The one lysine in this binding site stands out. It sits on a strand beside an aspartate, in a patch otherwise made of threonines, small residues and a few acids. The target is a cupin domain-containing protein from Alphaproteobacteria, and the binder is a nanobody. Every structure and every binding outcome on this page was computed, and none was measured.

Target sequence: MSAHFRATAAIVFALSASAAVAQDKGYPLKTLLSARQSVVGEPLKYPATGDARVTAAIITLAPGASTIEHEHGVPLFAYMLDGELTVDYGARGKRVYKKGDAFMEAMAVPHAGTNTGNVPVRILAVYMGADGAKNTIPTGQ
Starting binder sequence: QVQLVESGGGLVQAGGSLRLSCAASGFTSSPRTMAWYRQAPGKEREWVAAIYIVFDLIKYADSVKGRFTISRDNAKNTVYLQMNSLKPEDTAVYYCYVSYFGDYWGQGTQVTVSA

Folding the sequences together gives this model.
Amino acid sequence: MSAHFRATAAIVFALSASAAVAQDKGYPLKTLLSARQSVVGEPLKYPATGDARVTAAIITLAPGASTIEHEHGVPLFAYMLDGELTVDYGARGKRVYKKGDAFMEAMAVPHAGTNTGNVPVRILAVYMGADGAKNTIPTGQ
Amino acid sequence: QVQLVESGGGLVQAGGSLRLSCAASGFTSSPRTMAWYRQAPGKEREWVAAIYIVFDLIKYADSVKGRFTISRDNAKNTVYLQMNSLKPEDTAVYYCYVSYFGDYWGQGTQVTVSA
């Protein structure tokens, strides 16, 4: 007469995912984009020849306006300053970009942008180009 | 040559209705956008409603939502604006707009809404 019971204590570990993120205290920044590919999966490559020539521009589209269908011969960083842009990448589908969005635009994939909002679209465009390279190449009718 | 001709404007009392039409010709393929803009005296031209044909999408300015309806003919050469519950603030010249290898504008049709 007498049964010995041993109580097994279950230890539950709560995982605290407190990975310390090293902050750059001497160089504070907010990353808008860090990419190796365009929005449609094309590998990014800087021009291999010619002296570097960076072109920064503001693209403006009224509500309902579209660009022609086009390609870019160089990497293009785009940042949405205002408005809503819908870009048609053909078989690659569509994407909607809004104020504050940053992206590397399609290069060899034909695309066209339309202002699908109710205010002017304004885009900061930075062509990471070179002498002899074409920033924009019309492809449509 | 692309041409846009608006019609259906006129004088109407507040609370009334009008239907605008825009006959479009000279397209050899589908346009990307068909839209209506308006310009009141002393004001900048403003967007009212659009059909984004490529995206199968319709949008309206907040000031006209629930009162105006944009549509187009299945033959795709005419766009309409049904304007209901009209207000004096809707008084303007109404312009048809098409995005098709560039921007195209009609000559405009006057809408006047009396109190």

Residues are numbered sequentially along each chain as shown, not by an antibody scheme.

The lysine is Lys94 of the target, and its neighbor is Asp88. In the starting model, binder Phe55, in CDR2, lay across both, along with Thr86, Thr114 and Thr116. Nearby in CDR2, Tyr52 covered Thr114 and Thr116, while Lys59 formed a salt bridge with Glu84 and a hydrogen bond to the backbone of Thr116. From CDR1, Arg32 paired with Asp88 and touched Ser66, and Thr33 bonded to the backbone of Gly64. CDR3 supplied Tyr97 and Ser99 along the 64–66 loop and Phe101 near the target's C-terminus. Framework residues Tyr37 and Trp47 met Pro63, and Trp47 also reached Asn118.

## Variant 1: Phe101 to arginine

The edit was arginine in place of Phe101, in CDR3. The phenylalanine had rested against target residues Gly140 and Gln141. The edit was evaluated for its effect on binding to the target, and the predicted call was favorable, so this variant became the current lead. Arg101 made only slight contact with the same two residues. Direct contacts therefore don't explain the gain, though a charged side chain may simply suit this polar, open edge better than a greasy ring.

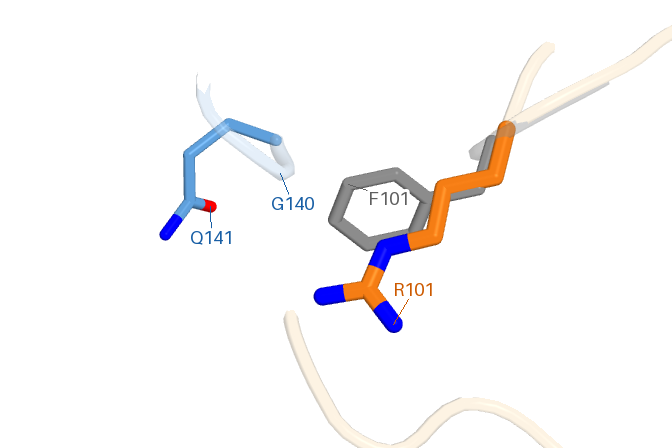
Arginine in place of Phe101, near target Gly140 and Gln141, with the old side chain in gray, the new one in orange and the target's residues in blue. The close-ups each come from a single predicted structure, whose polar contacts are dashed; the text goes by what most predictions agree on, which may be fewer bonds.

## Variant 2: Lys59 to arginine

The edit was arginine in place of Lys59, which held Glu84 by a salt bridge and the backbone of Thr116 by a hydrogen bond. Scored against the current lead, the variant was judged worse in predicted binding, and the lead stayed. Arg59 kept both interactions, while Tyr52 gained contact with Gly64 and Ser99 a hydrogen bond to Ser66. The contact list doesn't account for the drop; arginine's bulkier head group may fit less comfortably.

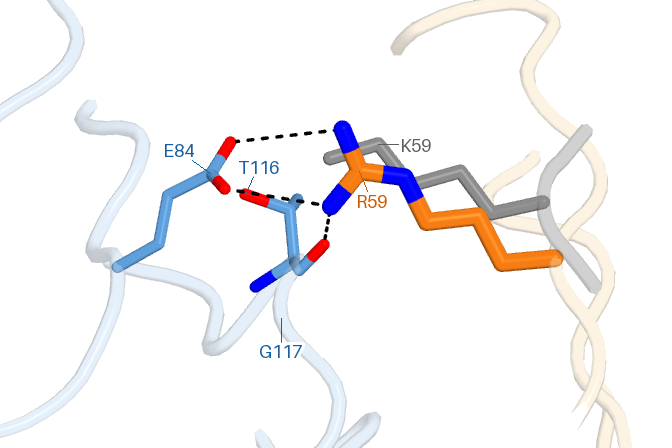
Arginine in place of Lys59, with target Glu84, Thr116 and Gly117.

## Variant 3: Ser99 to threonine

The edit was threonine in place of Ser99, a CDR3 residue whose side chain bonded to the backbone of Ser66. The model said that this edit greatly weakened the interface with the target, and the lead was kept. No reliable placement came out for Thr99, so its contacts can't be read. Threonine keeps the hydroxyl but adds a methyl group, and that extra bulk may have been too much here.

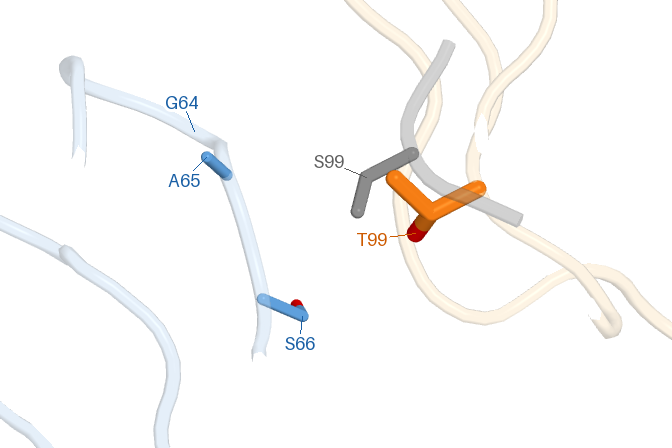
Threonine in place of Ser99, with target Gly64, Ala65 and Ser66.

## Variant 4: Arg32 to threonine

The edit was threonine in place of Arg32, in CDR1. The arginine lay against Ser66 and, in the starting model, also paired with Asp88. Note on this edit: it was predicted to weaken affinity for the target by a wide margin, and the lead did not change. The model gave no dependable position for Thr32. Threonine is short and uncharged, so it probably could not replace arginine's reach or its pairing with an acid.

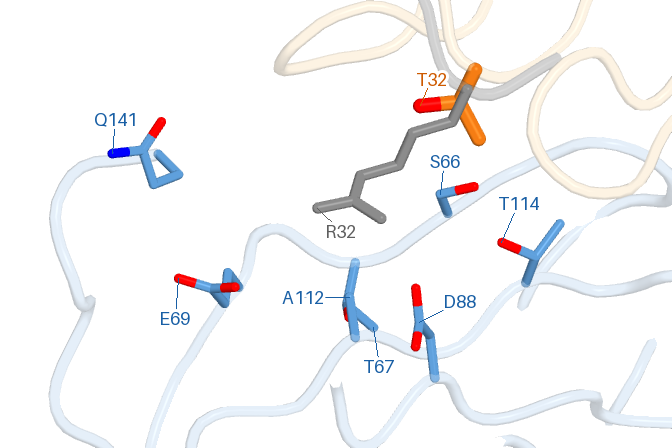
Threonine in place of Arg32, with target residues including Ser66, Asp88 and Gln141.

## Variant 5: Tyr97 to valine

The edit was valine in place of Tyr97, whose ring covered Gly64 and Ala65 from CDR3. With valine there, the overall complex was predicted to be far more loosely bound, and the lead stayed in place. The model did not settle on a pose for the new residue. The likely cause is the loss of the broad aromatic face, which a small branched side chain can't reproduce.

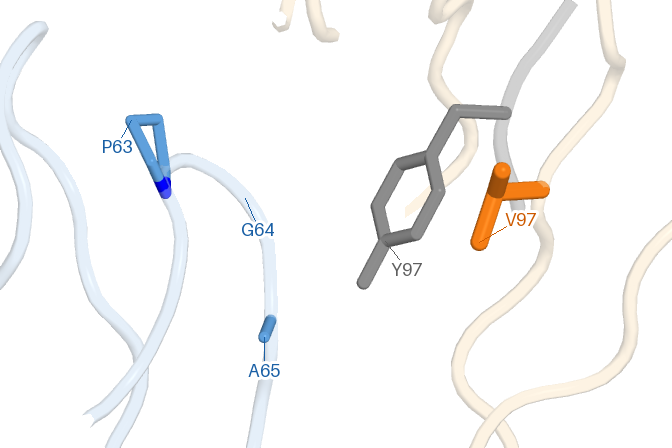
Valine in place of Tyr97, with target Pro63, Gly64 and Ala65.

## Variant 6: Phe55 to lysine

Entry type: variant. Change: lysine in place of Phe55, the CDR2 residue spread over Thr86, Val87, Asp88, Lys94, Thr114 and Thr116. Predicted verdict: strongly destabilizing for binding. The lead was unchanged. Lys55 had no trustworthy pose, so no new contacts can be listed. A flexible charged chain lacks the flat, nonpolar surface that had covered so many target residues, which probably accounts for the loss.

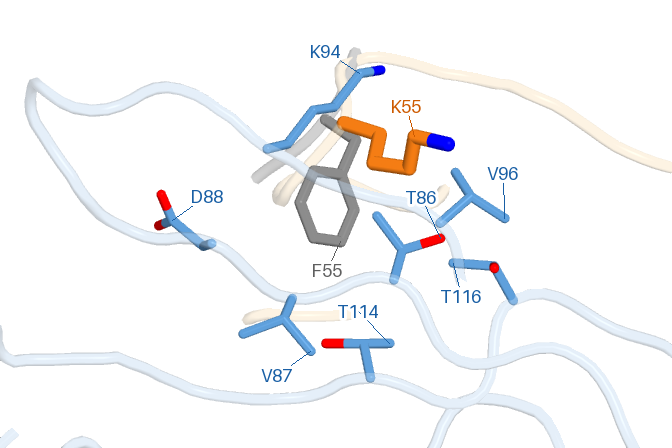
Lysine in place of Phe55, laid onto the earlier design's pose, with target residues including Asp88, Lys94 and Thr116.

## Variant 7: Phe55 to valine

The edit was valine in place of Phe55, at the same broad contact point over Thr86 to Asp88, Lys94, Thr114 and Thr116. It was evaluated for its effect on binding, and the predicted call was strongly unfavorable. The lead was retained. Val55 could not be placed with confidence. Valine is nonpolar, so greasiness alone was apparently not enough; the size of the aromatic ring seems to matter.

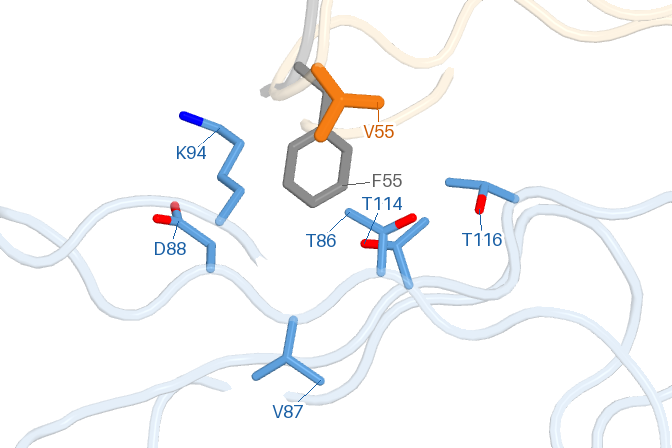
Valine in place of Phe55, with target residues including Asp88, Lys94 and Thr116.

## Variant 8: Asp103 to serine

The edit was serine in place of Asp103, a CDR3 residue that only grazed Ala65. Scored against the current lead, the variant was judged far worse in predicted binding, and the lead was kept. Ser103 held no lasting contact with the target. So light a touch doesn't explain so large a fall, and the cause remains open.

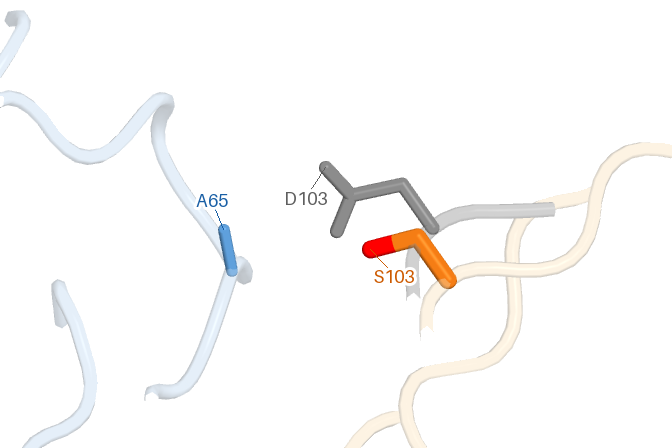
Serine in place of Asp103, with target Ala65.

## Variant 9: Lys59 to arginine, Tyr97 to alanine

Two edits came together: arginine in place of Lys59, which held Glu84 and the backbone of Thr116, and alanine in place of Tyr97, which covered Gly64 and Ala65. The model said that the pair greatly weakened the interface, and the lead stood. Neither new residue was placed reliably. Arg59 alone had been predicted worse by a smaller step, so losing the ring at 97 probably contributed, as it may have with valine.

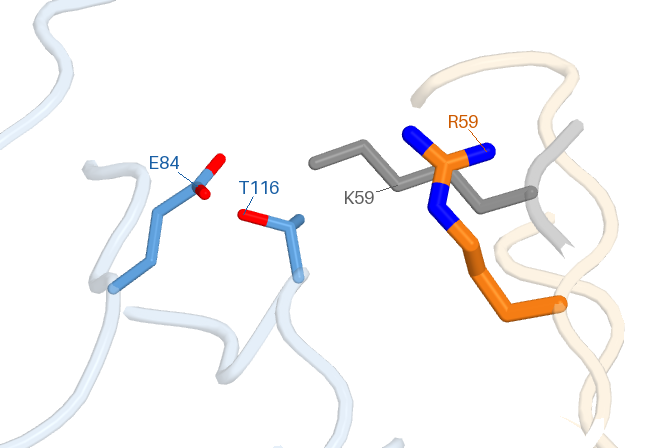
Arginine in place of Lys59, with target Glu84 and Thr116.

## Variant 10: Arg32 to valine, Arg101 to isoleucine

This variant combined valine in place of Arg32, which lay against Ser66, with isoleucine in place of Arg101, which lightly touched Gly140 and Gln141. Note on the pair: it was predicted to weaken affinity greatly, and the lead remained. Neither residue had a usable pose. Losing Arg32's charge and length may be enough to explain this, given the threonine result, but the share due to Ile101 can't be separated.

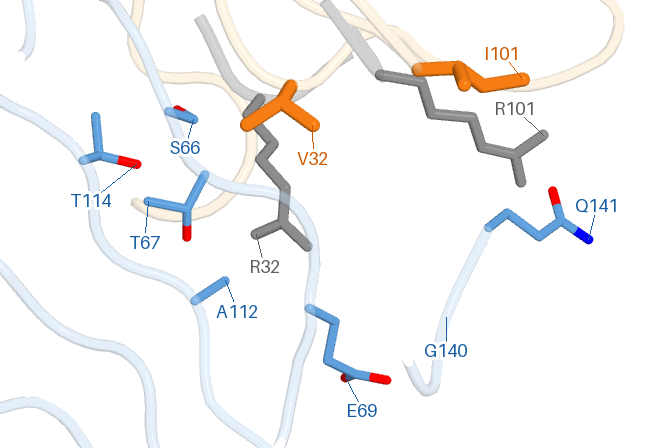
Valine in place of Arg32 and isoleucine in place of Arg101, with target residues including Ser66, Gly140 and Gln141.

## Variant 11: Tyr52 to arginine

The edit was arginine in place of Tyr52, the CDR2 residue whose ring rested on Thr114 and Thr116. With arginine there, the overall complex was predicted to be much more loosely bound, and the lead was not replaced. No firm contacts could be read for Arg52. Arginine is long enough to reach the threonines, but it is not aromatic, and that is the probable weakness.

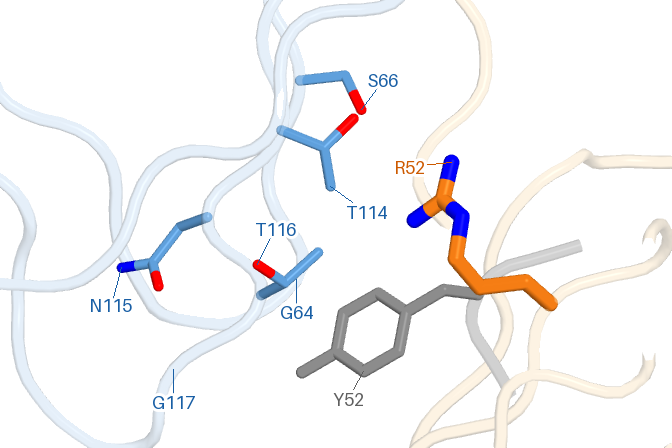
Arginine in place of Tyr52, laid onto the earlier design's pose, with target residues including Gly64, Thr114 and Thr116.

## Variant 12: Ser99 to arginine

Entry type: variant. Change: arginine in place of Ser99, whose side chain bonded to the backbone of Ser66. Predicted verdict: strongly destabilizing for binding. The lead carried on. The model left Arg99 without a settled position. Arginine is far larger than serine, so crowding is again the simplest inference, in line with the threonine edit.

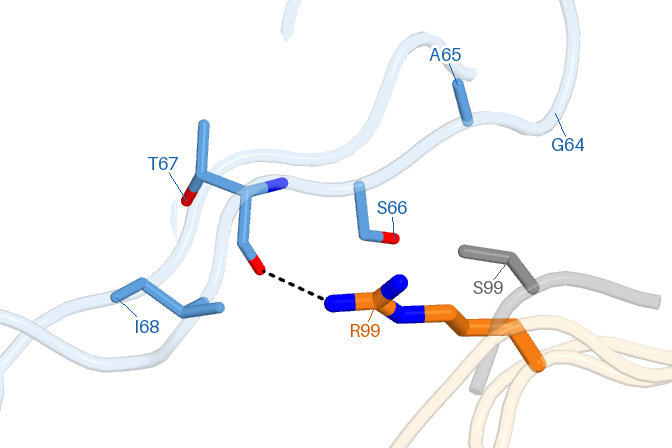
Arginine in place of Ser99, with target residues including Gly64, Ala65 and Ser66.

## Variant 13: Tyr52 to valine

The edit was valine in place of Tyr52, again at the contact with Thr114 and Thr116. It was evaluated for its effect on binding, and the predicted call was strongly unfavorable, leaving the lead as it was. Val52 had no clear placement. Like arginine, valine offers no ring to lay over the threonines.

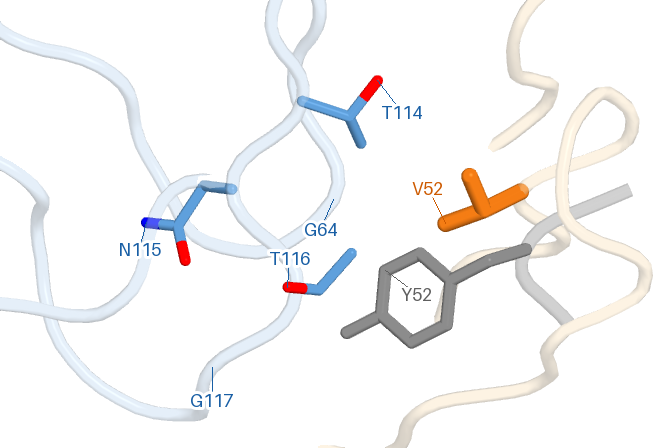
Valine in place of Tyr52, with target residues including Gly64, Thr114 and Thr116.

## Variant 14: Tyr52 to phenylalanine, Val54 to threonine

Two CDR2 edits came together: phenylalanine in place of Tyr52, which rested on Thr114 and Thr116, and threonine in place of Val54, which just brushed Asp88. Scored against the current lead, the variant was judged better in predicted binding and took over as the lead. Phe52 kept the contacts with both threonines, and Thr54 now sat firmly against Asp88. A polar side chain probably suits that acid better than valine, but the two edits' shares can't be told apart.

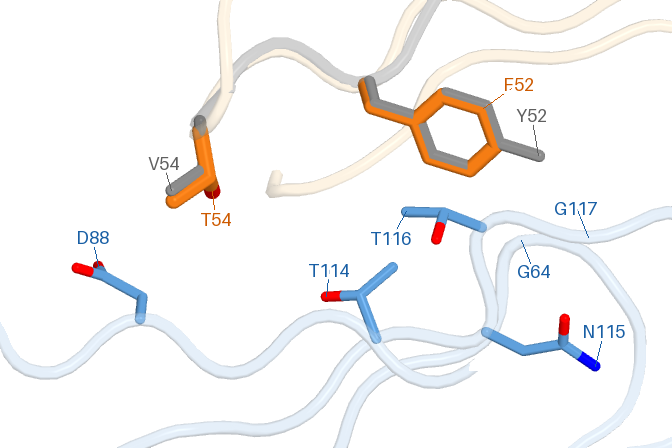
Phenylalanine in place of Tyr52 and threonine in place of Val54, with target residues including Asp88, Thr114 and Thr116.

## Variant 15: Phe52 to isoleucine, Asp103 to phenylalanine

This pair put isoleucine in place of Phe52, which covered Thr114 and Thr116, and phenylalanine in place of Asp103, which skimmed Ala65. The model said that the edits greatly weakened the interface, and the lead held. Neither residue was confidently placed. Losing the ring at 52 could explain it, as could losing Asp103; the pair doesn't say which.

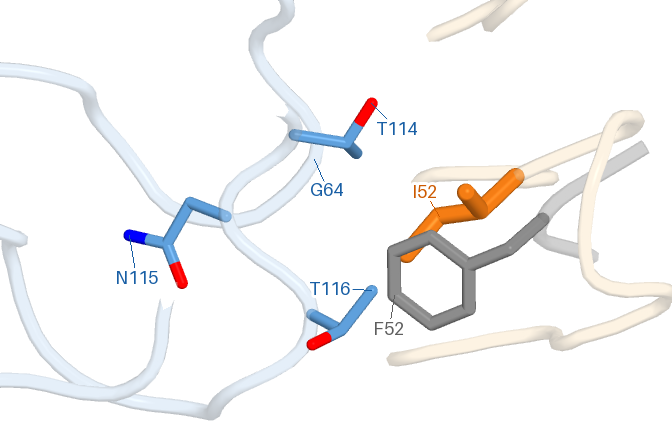
Isoleucine in place of Phe52, with target Gly64, Thr114, Asn115 and Thr116.

## Variant 16: Thr33 to asparagine, Tyr97 to phenylalanine

The edits were asparagine in place of Thr33, which touched Gly64 and bonded to its backbone, and phenylalanine in place of Tyr97, which covered Gly64 and Ala65. Note on the pair: it was predicted to weaken affinity, and the lead stayed. Asn33 bonded to Ser66 instead, while Phe97 kept the tyrosine's contacts. Phe52, Leu57 and Ser99 gained contact with Gly64, Thr116 and Ala65, respectively. Arg32 lost Ser66, Thr54 lost Asp88 and Phe55 lost Val87, and those losses may have outweighed the gains.

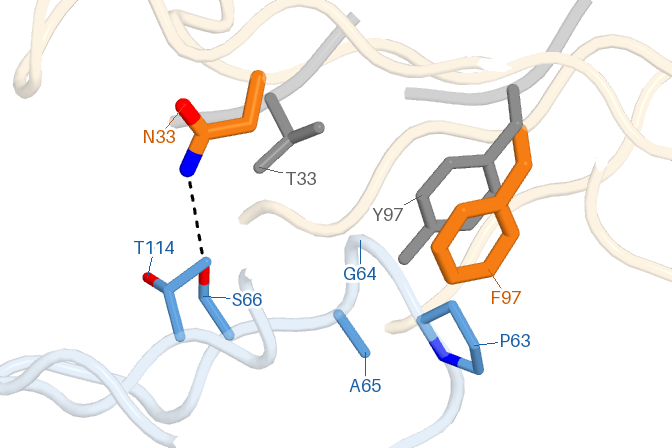
Phenylalanine in place of Tyr97 and asparagine in place of Thr33, with target residues including Gly64, Ala65 and Ser66.

## Variant 17: Lys59 to glycine

The edit was glycine in place of Lys59, which held Glu84 and the backbone of Thr116. With glycine there, the overall complex was predicted to be far more loosely bound, and the lead was kept. The pose at Gly59 was too uncertain to read. Glycine has no side chain to make either interaction, which is the likely reason.

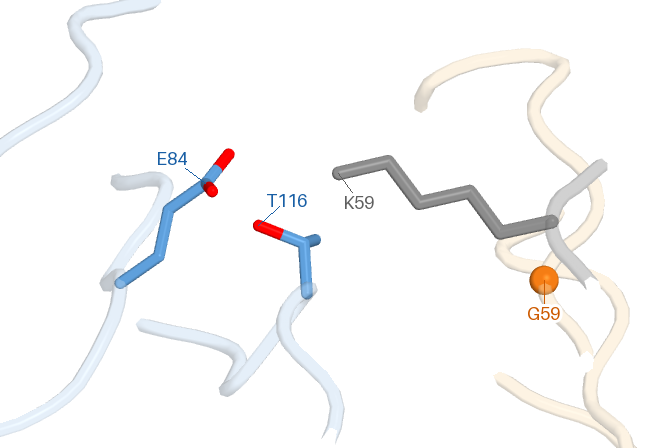
Glycine in place of Lys59, with target Glu84 and Thr116.

## Variant 18: Tyr97 to phenylalanine

Entry type: variant. Change: phenylalanine in place of Tyr97, on its own, where the tyrosine covered Gly64 and Ala65. Predicted verdict: stabilizing for binding. The variant became the lead. Phe97 kept both contacts, and Ser99 gained one with Ala65. Dropping the hydroxyl may suit these small, nonpolar neighbors. The result also suggests that Asn33 was what hurt the earlier pair.

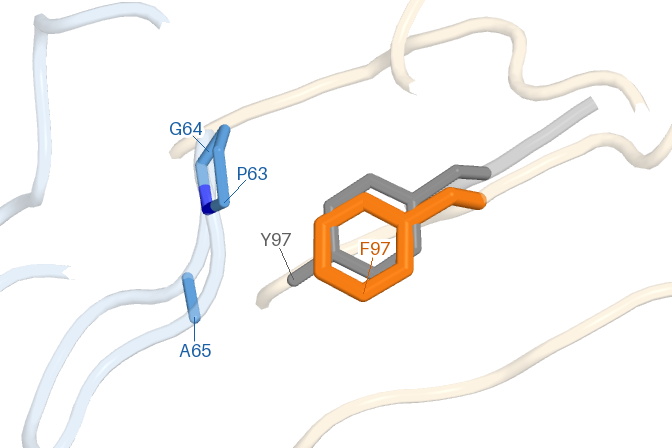
Phenylalanine in place of Tyr97, with target Pro63, Gly64 and Ala65.

## The final lead

The last variant was the overall best. It carried Phe52, Thr54, Phe97 and Arg101, and was predicted to bind far better than the starting design.

Final binder sequence: QVQLVESGGGLVQAGGSLRLSCAASGFTSSPRTMAWYRQAPGKEREWVAAIFITFDLIKYADSVKGRFTISRDNAKNTVYLQMNSLKPEDTAVYYCFVSYRGDYWGQGTQVTVSA

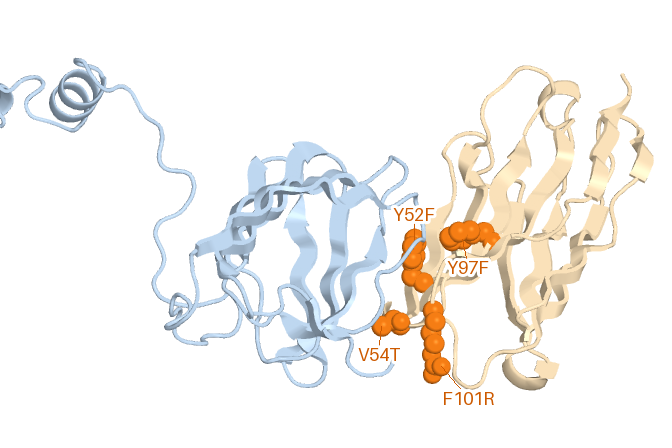
The whole final complex, with the target in pale blue, the binder in pale orange and the side chains that differ from the start as orange spheres.

## What this target wants from a binder

The predictions favor aromatic rings at three binder positions. Position 55 should cover the strand patch around Asp88 and Lys94, 52 should cover Thr114 and Thr116, and 97 should lie over Gly64 and Ala65. Phenylalanine served at all three, and every non-aromatic replacement tried there came with a large predicted loss, though some arrived alongside other edits.

Charge matters at two more. Arg32 faces Asp88 and Ser66, and both short, uncharged replacements fared badly, one of them in a pair. Lys59 faces Glu84; arginine was a lesser substitute and glycine a much poorer one. Ser99 should stay small, since both threonine and arginine appeared too large beside Ser66. Thr33 is best kept for its bond to Gly64, on indirect evidence.

Near Gln141, arginine at 101 was favored over phenylalanine, while isoleucine was tried only alongside a damaging kind of change at 32. Threonine at 54 is a reasonable partner for Asp88, though its benefit was never isolated. Asp103 is best left alone: serine was predicted far worse for reasons the contacts don't show.